The antibody Fv covers a largely hydrophobic face of the thiamine biosynthesis protein ThiS from Sphaerotilaceae, taking in the last strand, the neighbouring strand and loops, and the C-terminal tail. Every structure here is computed, and each verdict on binding comes from a prediction of the interface, not a measurement.

Target: MSEFTLNGQPQPLTPGLTVAALLAAHGRAPESVATALNGVFLPRAQREAACIQPGDAVTLIQPITGG

Starting design: VH: QVQLVQSGAEVKKPGSSVKVSCKASGGSIRNLQLSWVRQAPGQGLEWMGWILLKQGLLNYAQKFQGRVIITADESSNTAYMELNSLKSEDTAVYYCAKLREAEEKGDYLRLGDQIDIWGQGTMVTVSS VL: DIVLTQTPLSLPVSLGDQASISCRSSQSLLDSDGNTSLHWYLQKPGQSPKLLIYKVSNRFSGVPDRFSGSGSGTDFTLKISRVEAEDLGVYFCSQINLDFAATFGAGTKLELK

Structure prediction before any mutation:
């Protein structure tokens, strides 16, 4: 099982992928989105240490105010 | 059209718990963002938390963190709000309320930004 | 944290009067689409709140045109051009999900003199 979901869509999981690296790959400024990992909002300061595991659900949430 | 019907009034003692139900009809609870809002007698509206079951998202107001549990059961199309360690200050009408539907936009989710449907409310009285 | 401050908290009127209710936000309510996410709800006695005006000035379905909303920046106003008995109740301004939470003003009770 080498997948996780991003907003409900299956994604291939590269070992060691962090939430911070995922956001960088999408070209998002860290302050322009909120993130949740398995339904729990993940503070920006914790993204670099948050390693995505097989079966994890990551949600990228755009605040109503533009980032 | 979605409708929200809540469980009946409850009288509770301090220190106990209450679990209020909110049954949806006219749409699947899986696709709804449901918020819980309470109103003490003669007072304003106080947000408690929300759930979006499809995305597995929960957020609780900090005031209620650790005392409130918001859940949903897709098979019965019913959401629940449980409030523990009740105090007299928790006497209020408790509403479940539906936000306008969240939108998936490319790689991210845009949350609903307004409540459009309210349940009828559930009076919870905590008497010492 | 977003704070919404309503004034007045009580607004006594006679039927037929014009009524004006203010809501001030501690910060901008502008969303990523360029809309201002400030909404108004009416709670009639013994009832649940109901959406009245969304995004500053848009009347919700079934809301009479005697209700109008306006404002910009952090200052917003709800007006009722001629108050009718069915308009009595408590008016709340709100924002939802600009900060992933919800904020309501304290409410303005529209009541007969």
């Amino acid at each position: 099982m080498s997948e996780f979901t991003l907003n409900g869509q299956p994604q291939p999981l590269t070992p060691g992928l962090t939430v911070a690296a995922l956001l960088a790959a999408h070209g998002r400024a860290p302050e322009s989105v909120a993130t949740a990992l398995n339904g729990v909002f993940l503070p920006r300061a914790q993204r670099e240490a948050a390693c995505i595991q097989p079966g994890d659900a990551v949600t990228l949430i755009q605040p109503i105010t533009g980032g | 059209q979605v409708q929200l019907v809540q469980s009946g009034a409850e009288v509770k003692k301090p220190g106990s718990s209450v679990k209020v139900s909110c049954k949806a009809s006219g749409g699947s609870i899986r696709n709804l963002q449901l918020s819980w809002v309470r109103q003490a007698p003669g007072q304003g509206l106080e947000w408690m938390g929300w759930i979006l079951l499809k995305q597995g998202l929960l957020n609780y107001a900090q005031k209620f963190q650790g005392r409130v549990i918001i859940t949903a059961d897709e098979s019965s199309n019913t959401a629940y709000m449980e409030l523990n360690s009740l105090k007299s200050e928790d006497t209020a009408v408790y509403y479940c309320a539906k936000l306008r539907e969240a939108e998936e936009k490319g790689d991210y989710l845009r949350l609903g930004d307004q409540i459009d449907i309210w349940g009828q409310g559930t009076m919870v009285t905590v008497s010492s | 944290d977003i704070v919404l401050t309503q004034t007045p908290l009580s607004l006594p009127v006679s039927l037929g009067d014009q009524a004006s209710i203010s809501c001030r936000s501690s910060q901008s309510l502008l969303d990523s689409d360029g809309n201002t996410s400030l909404h108004w709800y009416l709670q009639k006695p013994g009832q649940s709140p109901k959406l009245l005006i969304y995004k500053v000035s848009n009347r919700f379905s079934g809301v009479p045109d005697r209700f109008s909303g306006s404002g910009s920046g952090t200052d917003f106003t709800l007006k009722i051009s001629r108050v009718e008995a069915e308009d009595l109740g408590v008016y709340f301004c709100s924002q939802i999900n600009l900060d992933f939470a919800a904020t309501f003003g304290a409410g303005t009770k529209l009541e007969l003199k």

Numbering runs sequentially along each chain, not by an antibody scheme. Heavy CDR-H3 lies along the target's last strand, where heavy Leu109 forms backbone hydrogen bonds with target Leu60 and Gln62. Heavy Trp50, heavy Asn59 and light Phe100 gather around target Phe41, and both chains reach target Ile64 in the tail. Each mutant is compared with the baseline, the best design so far, and its substitutions are kept only if it becomes the new baseline.

Light L30I/F100L has a negative predicted effect. In the baseline, Leu30 in CDR-L1 only grazes the target's tail, while Phe100 in CDR-L3 rests against target Ala34, Phe41 and Ile61. Losing the ring is a plausible cause, but the mutant cannot be placed reliably and the two substitutions are not separated.

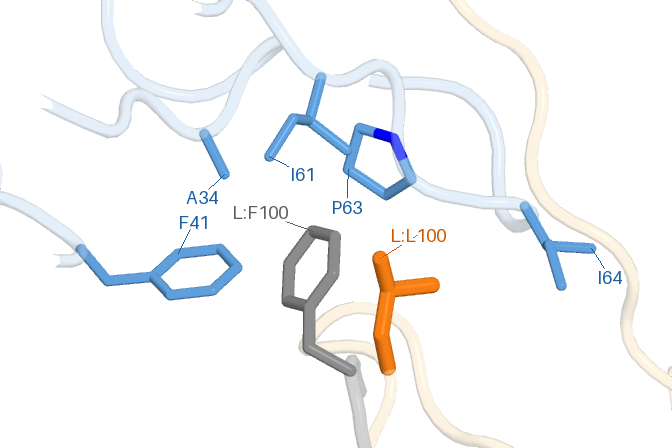
Light F100L laid onto the earlier pose near target Ala34, Phe41 and Ile61, with the old side chain gray, the new one orange and target residues blue. Throughout, dashed lines are the polar contacts of just the one model drawn; the description keeps to bonds found in a majority of the models.

Light S37K leaves the modelled interaction about as strong. Ser37 in CDR-L1 brushes target Ile64, and the longer, charged lysine finds no lasting partner, so little is lost or gained.

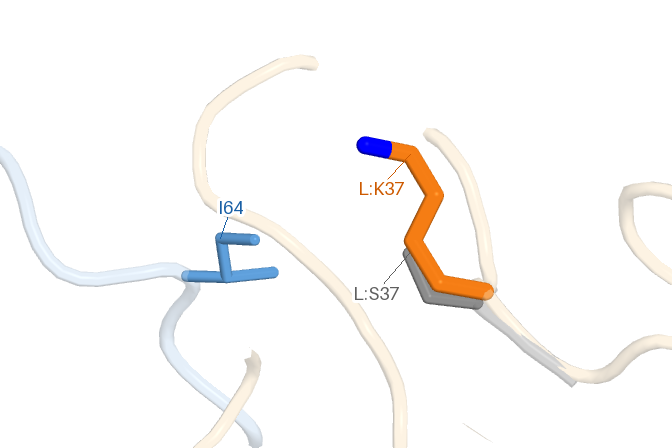
Light S37K near target Ile64, with the old binder laid onto the new pose.

With light D31E, predicted binding is essentially unchanged. Asp31 in CDR-L1 lies against target Ile64, a contact the glutamate gives up. The pose shifts, and heavy Leu57, Tyr108 and Leu109 pick up target Phe41, Val33 and Ile61 respectively, which may offset the loss.

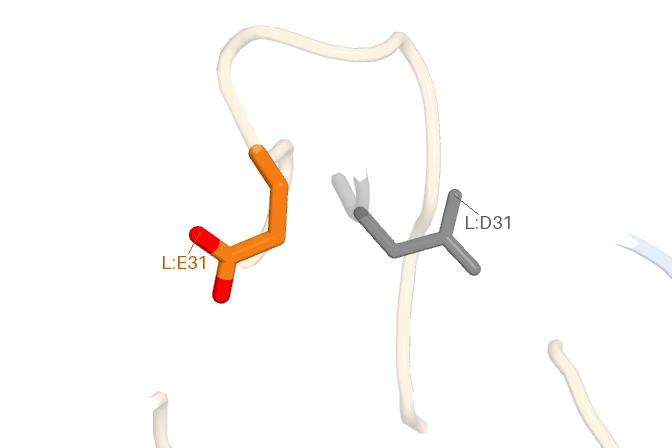
Light D31E, with the old binder laid onto the new pose and no target residue close enough to draw.

Heavy Y108I/R110L is expected to be a much stronger binder and becomes the baseline. In CDR-H3, Tyr108 contacts target Leu60 and Gln62 and hydrogen-bonds to the latter. Isoleucine loses that bond but retains both neighbours and adds target Arg28. Leu110 settles against target Gln62 and Ile64, which the arginine hardly reaches.

The pose shifts as well: heavy Leu109 gains target Ile61, heavy Leu111 forms backbone hydrogen bonds with target Gln62 and Ile64, and light Asp31 lets go of Ile64. The smaller aliphatic side chains seem to let the loop pair with a longer stretch of target backbone, though neither substitution can be credited alone.

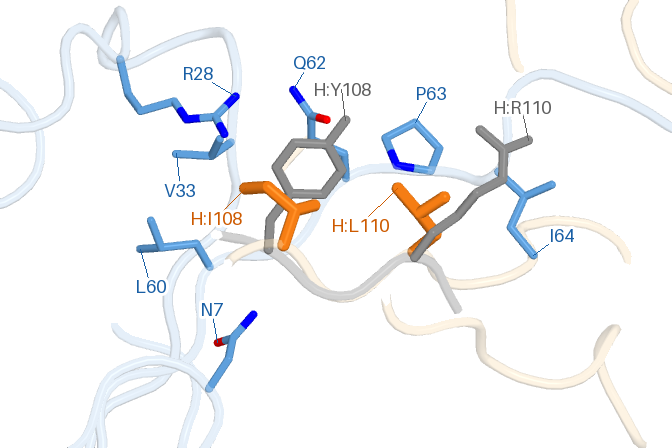
Heavy Y108I/R110L beside target Arg28, Leu60, Gln62 and Ile64.

The modelled interaction gets weaker with light Y54H/F100L. At framework position 54, histidine and tyrosine both meet target Gly67. Phe100 now spans target Ala34, Phe41, Ile61, Gln62 and Pro63, whereas leucine holds only Phe41 and Ile61. Both mutants carrying F100L fall behind, which suggests this patch needs a broad ring, although the substitution is never tested alone.

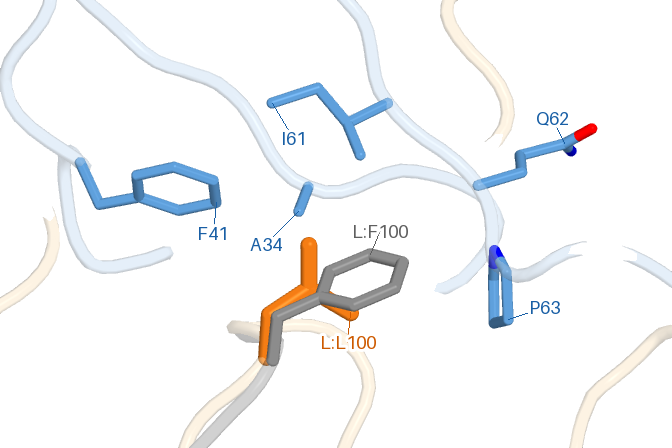
Light F100L among target Ala34, Phe41, Ile61, Gln62 and Pro63.

Heavy L111W is far less likely to bind, by the model. Leu111 sets its side chain against target Ile61 while its backbone bonds to target Gln62 and Ile64. The tryptophan mutant has no dependable pose, perhaps because the indole is too bulky to fit where the backbones approach so closely.

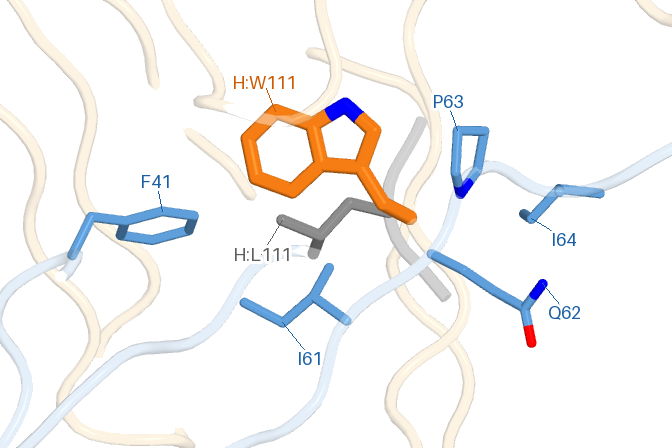
Heavy L111W near target Phe41, Ile61, Gln62 and Ile64.

For heavy L58I with light D99Q, the predicted effect is positive, and both enter the baseline. Heavy position 58 in CDR-H2 keeps its backbone hydrogen bond to target Gly39. In CDR-L3, light Asp99 only skims target Ala34 and Phe41, while glutamine leans on the Phe41 ring. A longer, neutral side chain may suit that aromatic surface, but the gain belongs to the pair.

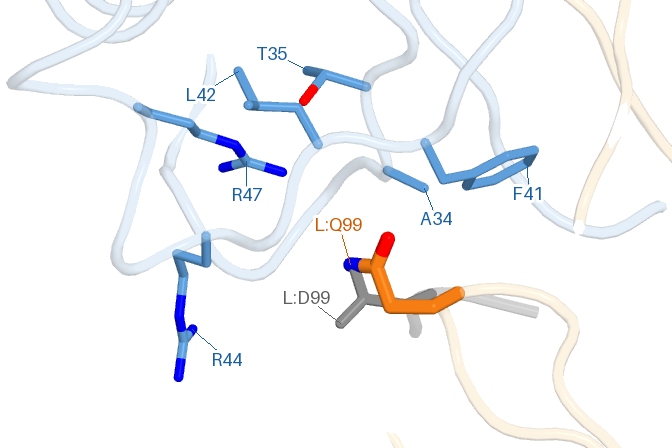
Light D99Q near target Ala34, Phe41 and Arg44.

Heavy L57Y/D107E makes the modelled interaction much weaker. In the baseline, Leu57 in CDR-H2 sits against target Gly39, and Asp107 in CDR-H3 has a backbone hydrogen bond to target Asn7 and a salt bridge with target Arg28. The mutant's placement is too uncertain to read contacts from. Tyrosine may crowd the target's loop, or glutamate may carry the same charge too far out.

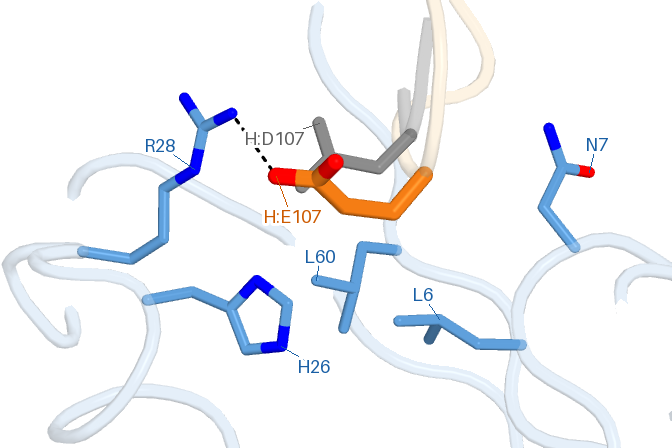
Heavy D107E near target Leu6, Asn7 and Arg28.

Heavy L109Q with light L98F has a strongly negative predicted effect. Glutamine preserves the backbone bonds to target Leu60 and Gln62 but loses the leucine's packing against target Thr59 and Ile61. Light Phe98 in CDR-L3 engages target Val33 and Ala34 more fully than leucine does, and heavy Leu57 gains target Ile61. A polar amide on the hydrophobic strand is the likelier problem, though the new ring could also contribute.

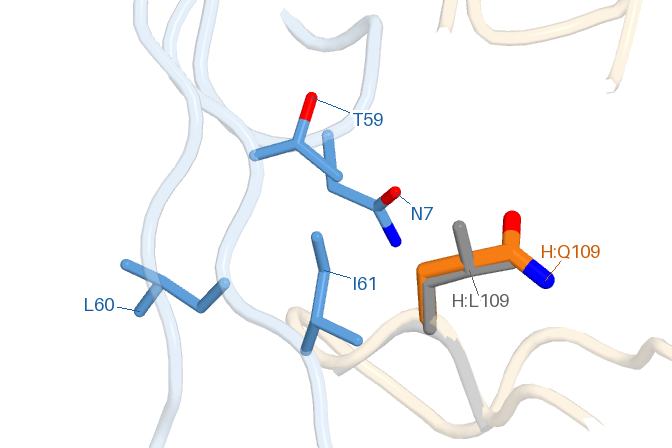
Heavy L109Q beside target Thr59, Leu60 and Ile61.

Heavy D107S is expected to be a weaker binder. Serine retains the backbone hydrogen bond to target Asn7 but, being uncharged, cannot form the salt bridge with target Arg28. That ion pair therefore appears to matter.

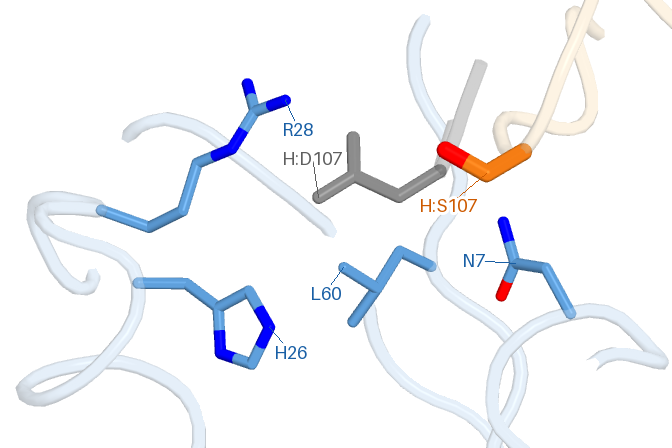
Heavy D107S near target Asn7 and Arg28.

Heavy R100P is more likely to bind, by the model, and becomes the baseline. Arg100, near the base of CDR-H3, just reaches target Gly67, and proline makes no consistent target contact. Further along the loop, heavy Asp107 gains target Leu6. Proline may restrain the loop in a useful shape, since its own contacts do not explain the gain.

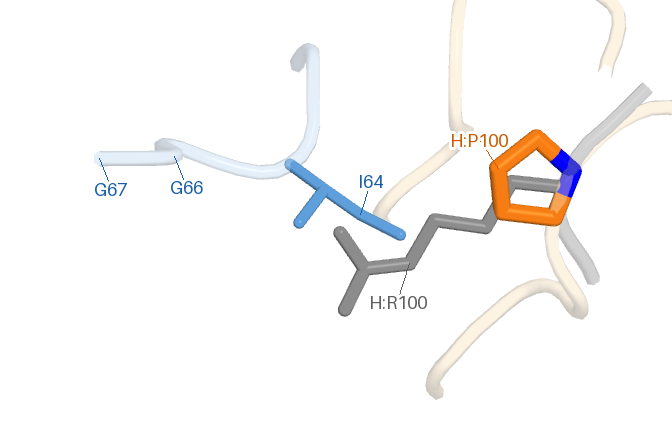
Heavy R100P near target Ile64, Gly66 and Gly67.

The predicted effect of heavy E103K is neutral. Glutamate and lysine at this CDR-H3 position both lie against target Ile64. The contact probably uses the aliphatic stem they share, making the charge unimportant.

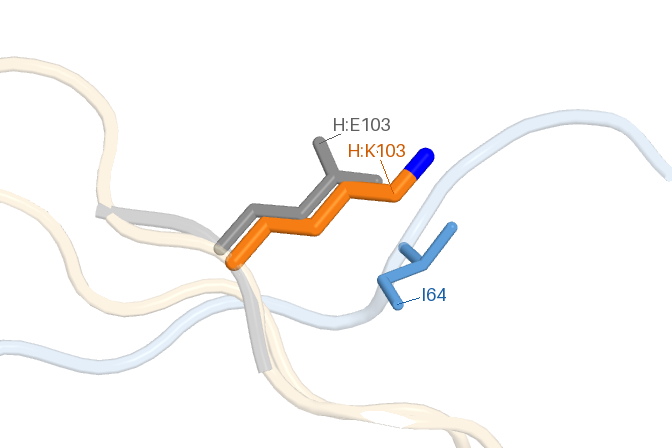
Heavy E103K beside target Ile64.

With heavy D107G, the modelled interaction gets weaker. Aspartate contacts target Leu6, hydrogen-bonds to Asn7 and pairs with Arg28, whereas glycine keeps only a faint touch on Asn7. As with serine the salt bridge is gone, and glycine may also loosen the loop.

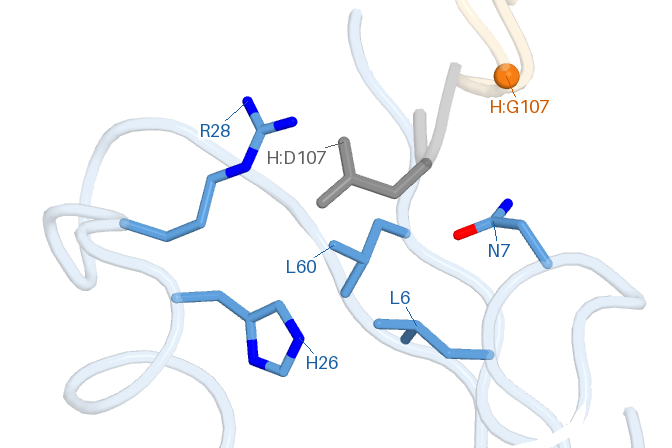
Heavy D107G near target Leu6, Asn7 and Arg28.

Light Q99E is about as likely to bind as the baseline, by the model. Gln99 now makes only glancing contacts around target Phe41 and Arg44, as does glutamate, which forms no salt bridge with the arginine. The earlier gain involving D99Q is thus unlikely to come simply from removing a charge.

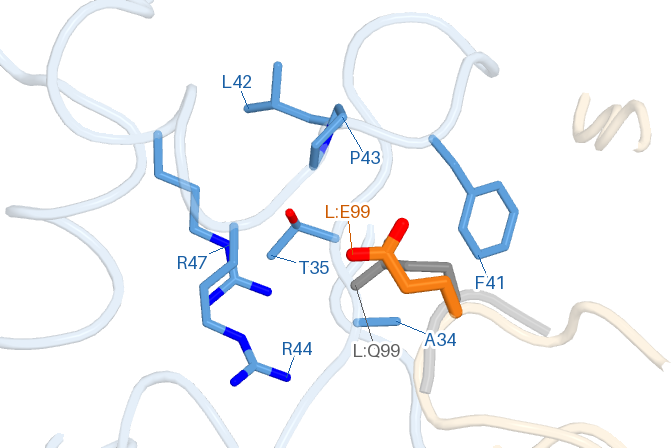
Light Q99E near target Phe41, Pro43 and Arg44.

Light Q99E/A102M also makes no real difference to predicted binding. Glu99 again skirts the target from Phe41 to Arg44. Neither alanine nor methionine at CDR-L3 position 102 keeps contact with the target, so the added hydrophobic bulk seems to go unused.

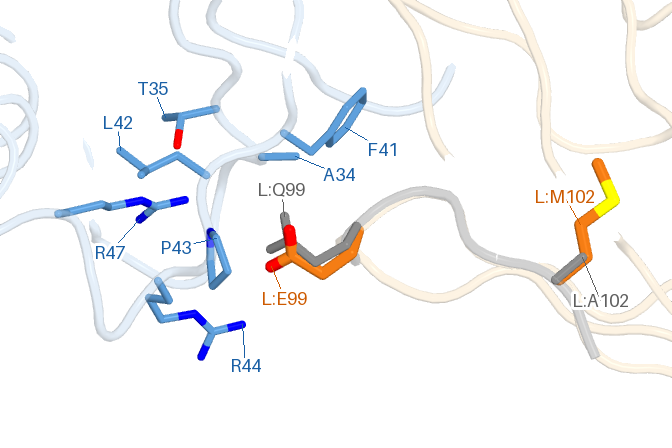
Light Q99E/A102M, with target Phe41, Leu42, Pro43 and Arg44.

For heavy I58V with light N58W, the modelled interaction holds steady. Valine maintains the bond to target Gly39, as befits a backbone contact. In CDR-L2, light Trp58 reaches target Gly67 where asparagine has no regular contact, and light Asn35 gains target Thr65. These additions at the end of the tail appear to be worth little.

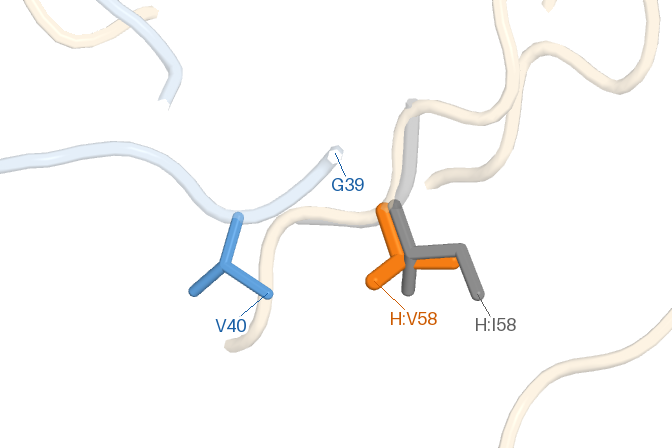
Heavy I58V beside target Gly39 and Val40.

The best design overall carries heavy L58I/R100P/Y108I/R110L and light D99Q. It is expected to be a much stronger binder than the starting design, though its predicted interface is only moderately confident.

Final design: VH: QVQLVQSGAEVKKPGSSVKVSCKASGGSIRNLQLSWVRQAPGQGLEWMGWILLKQGLINYAQKFQGRVIITADESSNTAYMELNSLKSEDTAVYYCAKLPEAEEKGDILLLGDQIDIWGQGTMVTVSS VL: DIVLTQTPLSLPVSLGDQASISCRSSQSLLDSDGNTSLHWYLQKPGQSPKLLIYKVSNRFSGVPDRFSGSGSGTDFTLKISRVEAEDLGVYFCSQINLQFAATFGAGTKLELK

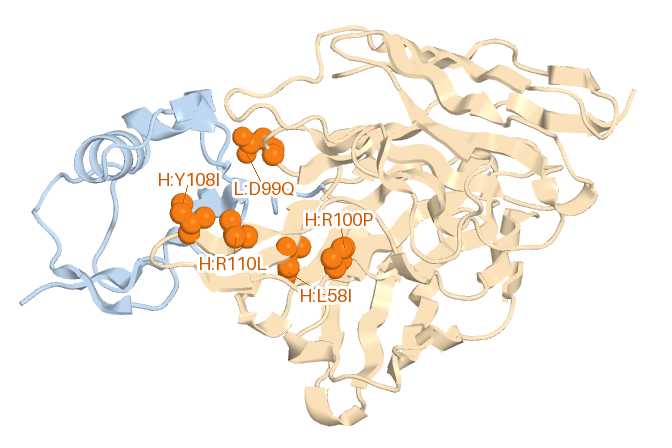
The final complex, with the target pale blue, the binder pale orange and the side chains that differ from the start as orange spheres.

The predictions favor a CDR-H3 that pairs backbone to backbone with target Leu60, Gln62 and Ile64 through heavy Leu109 and Leu111. Aliphatic side chains suit this stretch, with isoleucine at heavy 108 and leucine at 109 to 111. The loop does best with aspartate at heavy 107, facing target Arg28, and proline at heavy 100. Around target Phe41, the favored arrangement keeps light Phe100 with heavy Trp50 and Asn59, while heavy Leu57 and the backbone of heavy 58 hold target Gly39.

The same predictions argue against tryptophan at heavy 111 and serine or glycine at heavy 107. Evidence from paired substitutions also cautions against a polar residue at heavy 109, a smaller one at light 100, and heavy L57Y/D107E. Changing the charge at heavy 103 or light 99, or adding contacts at the tip of the target's tail, brings no predicted benefit.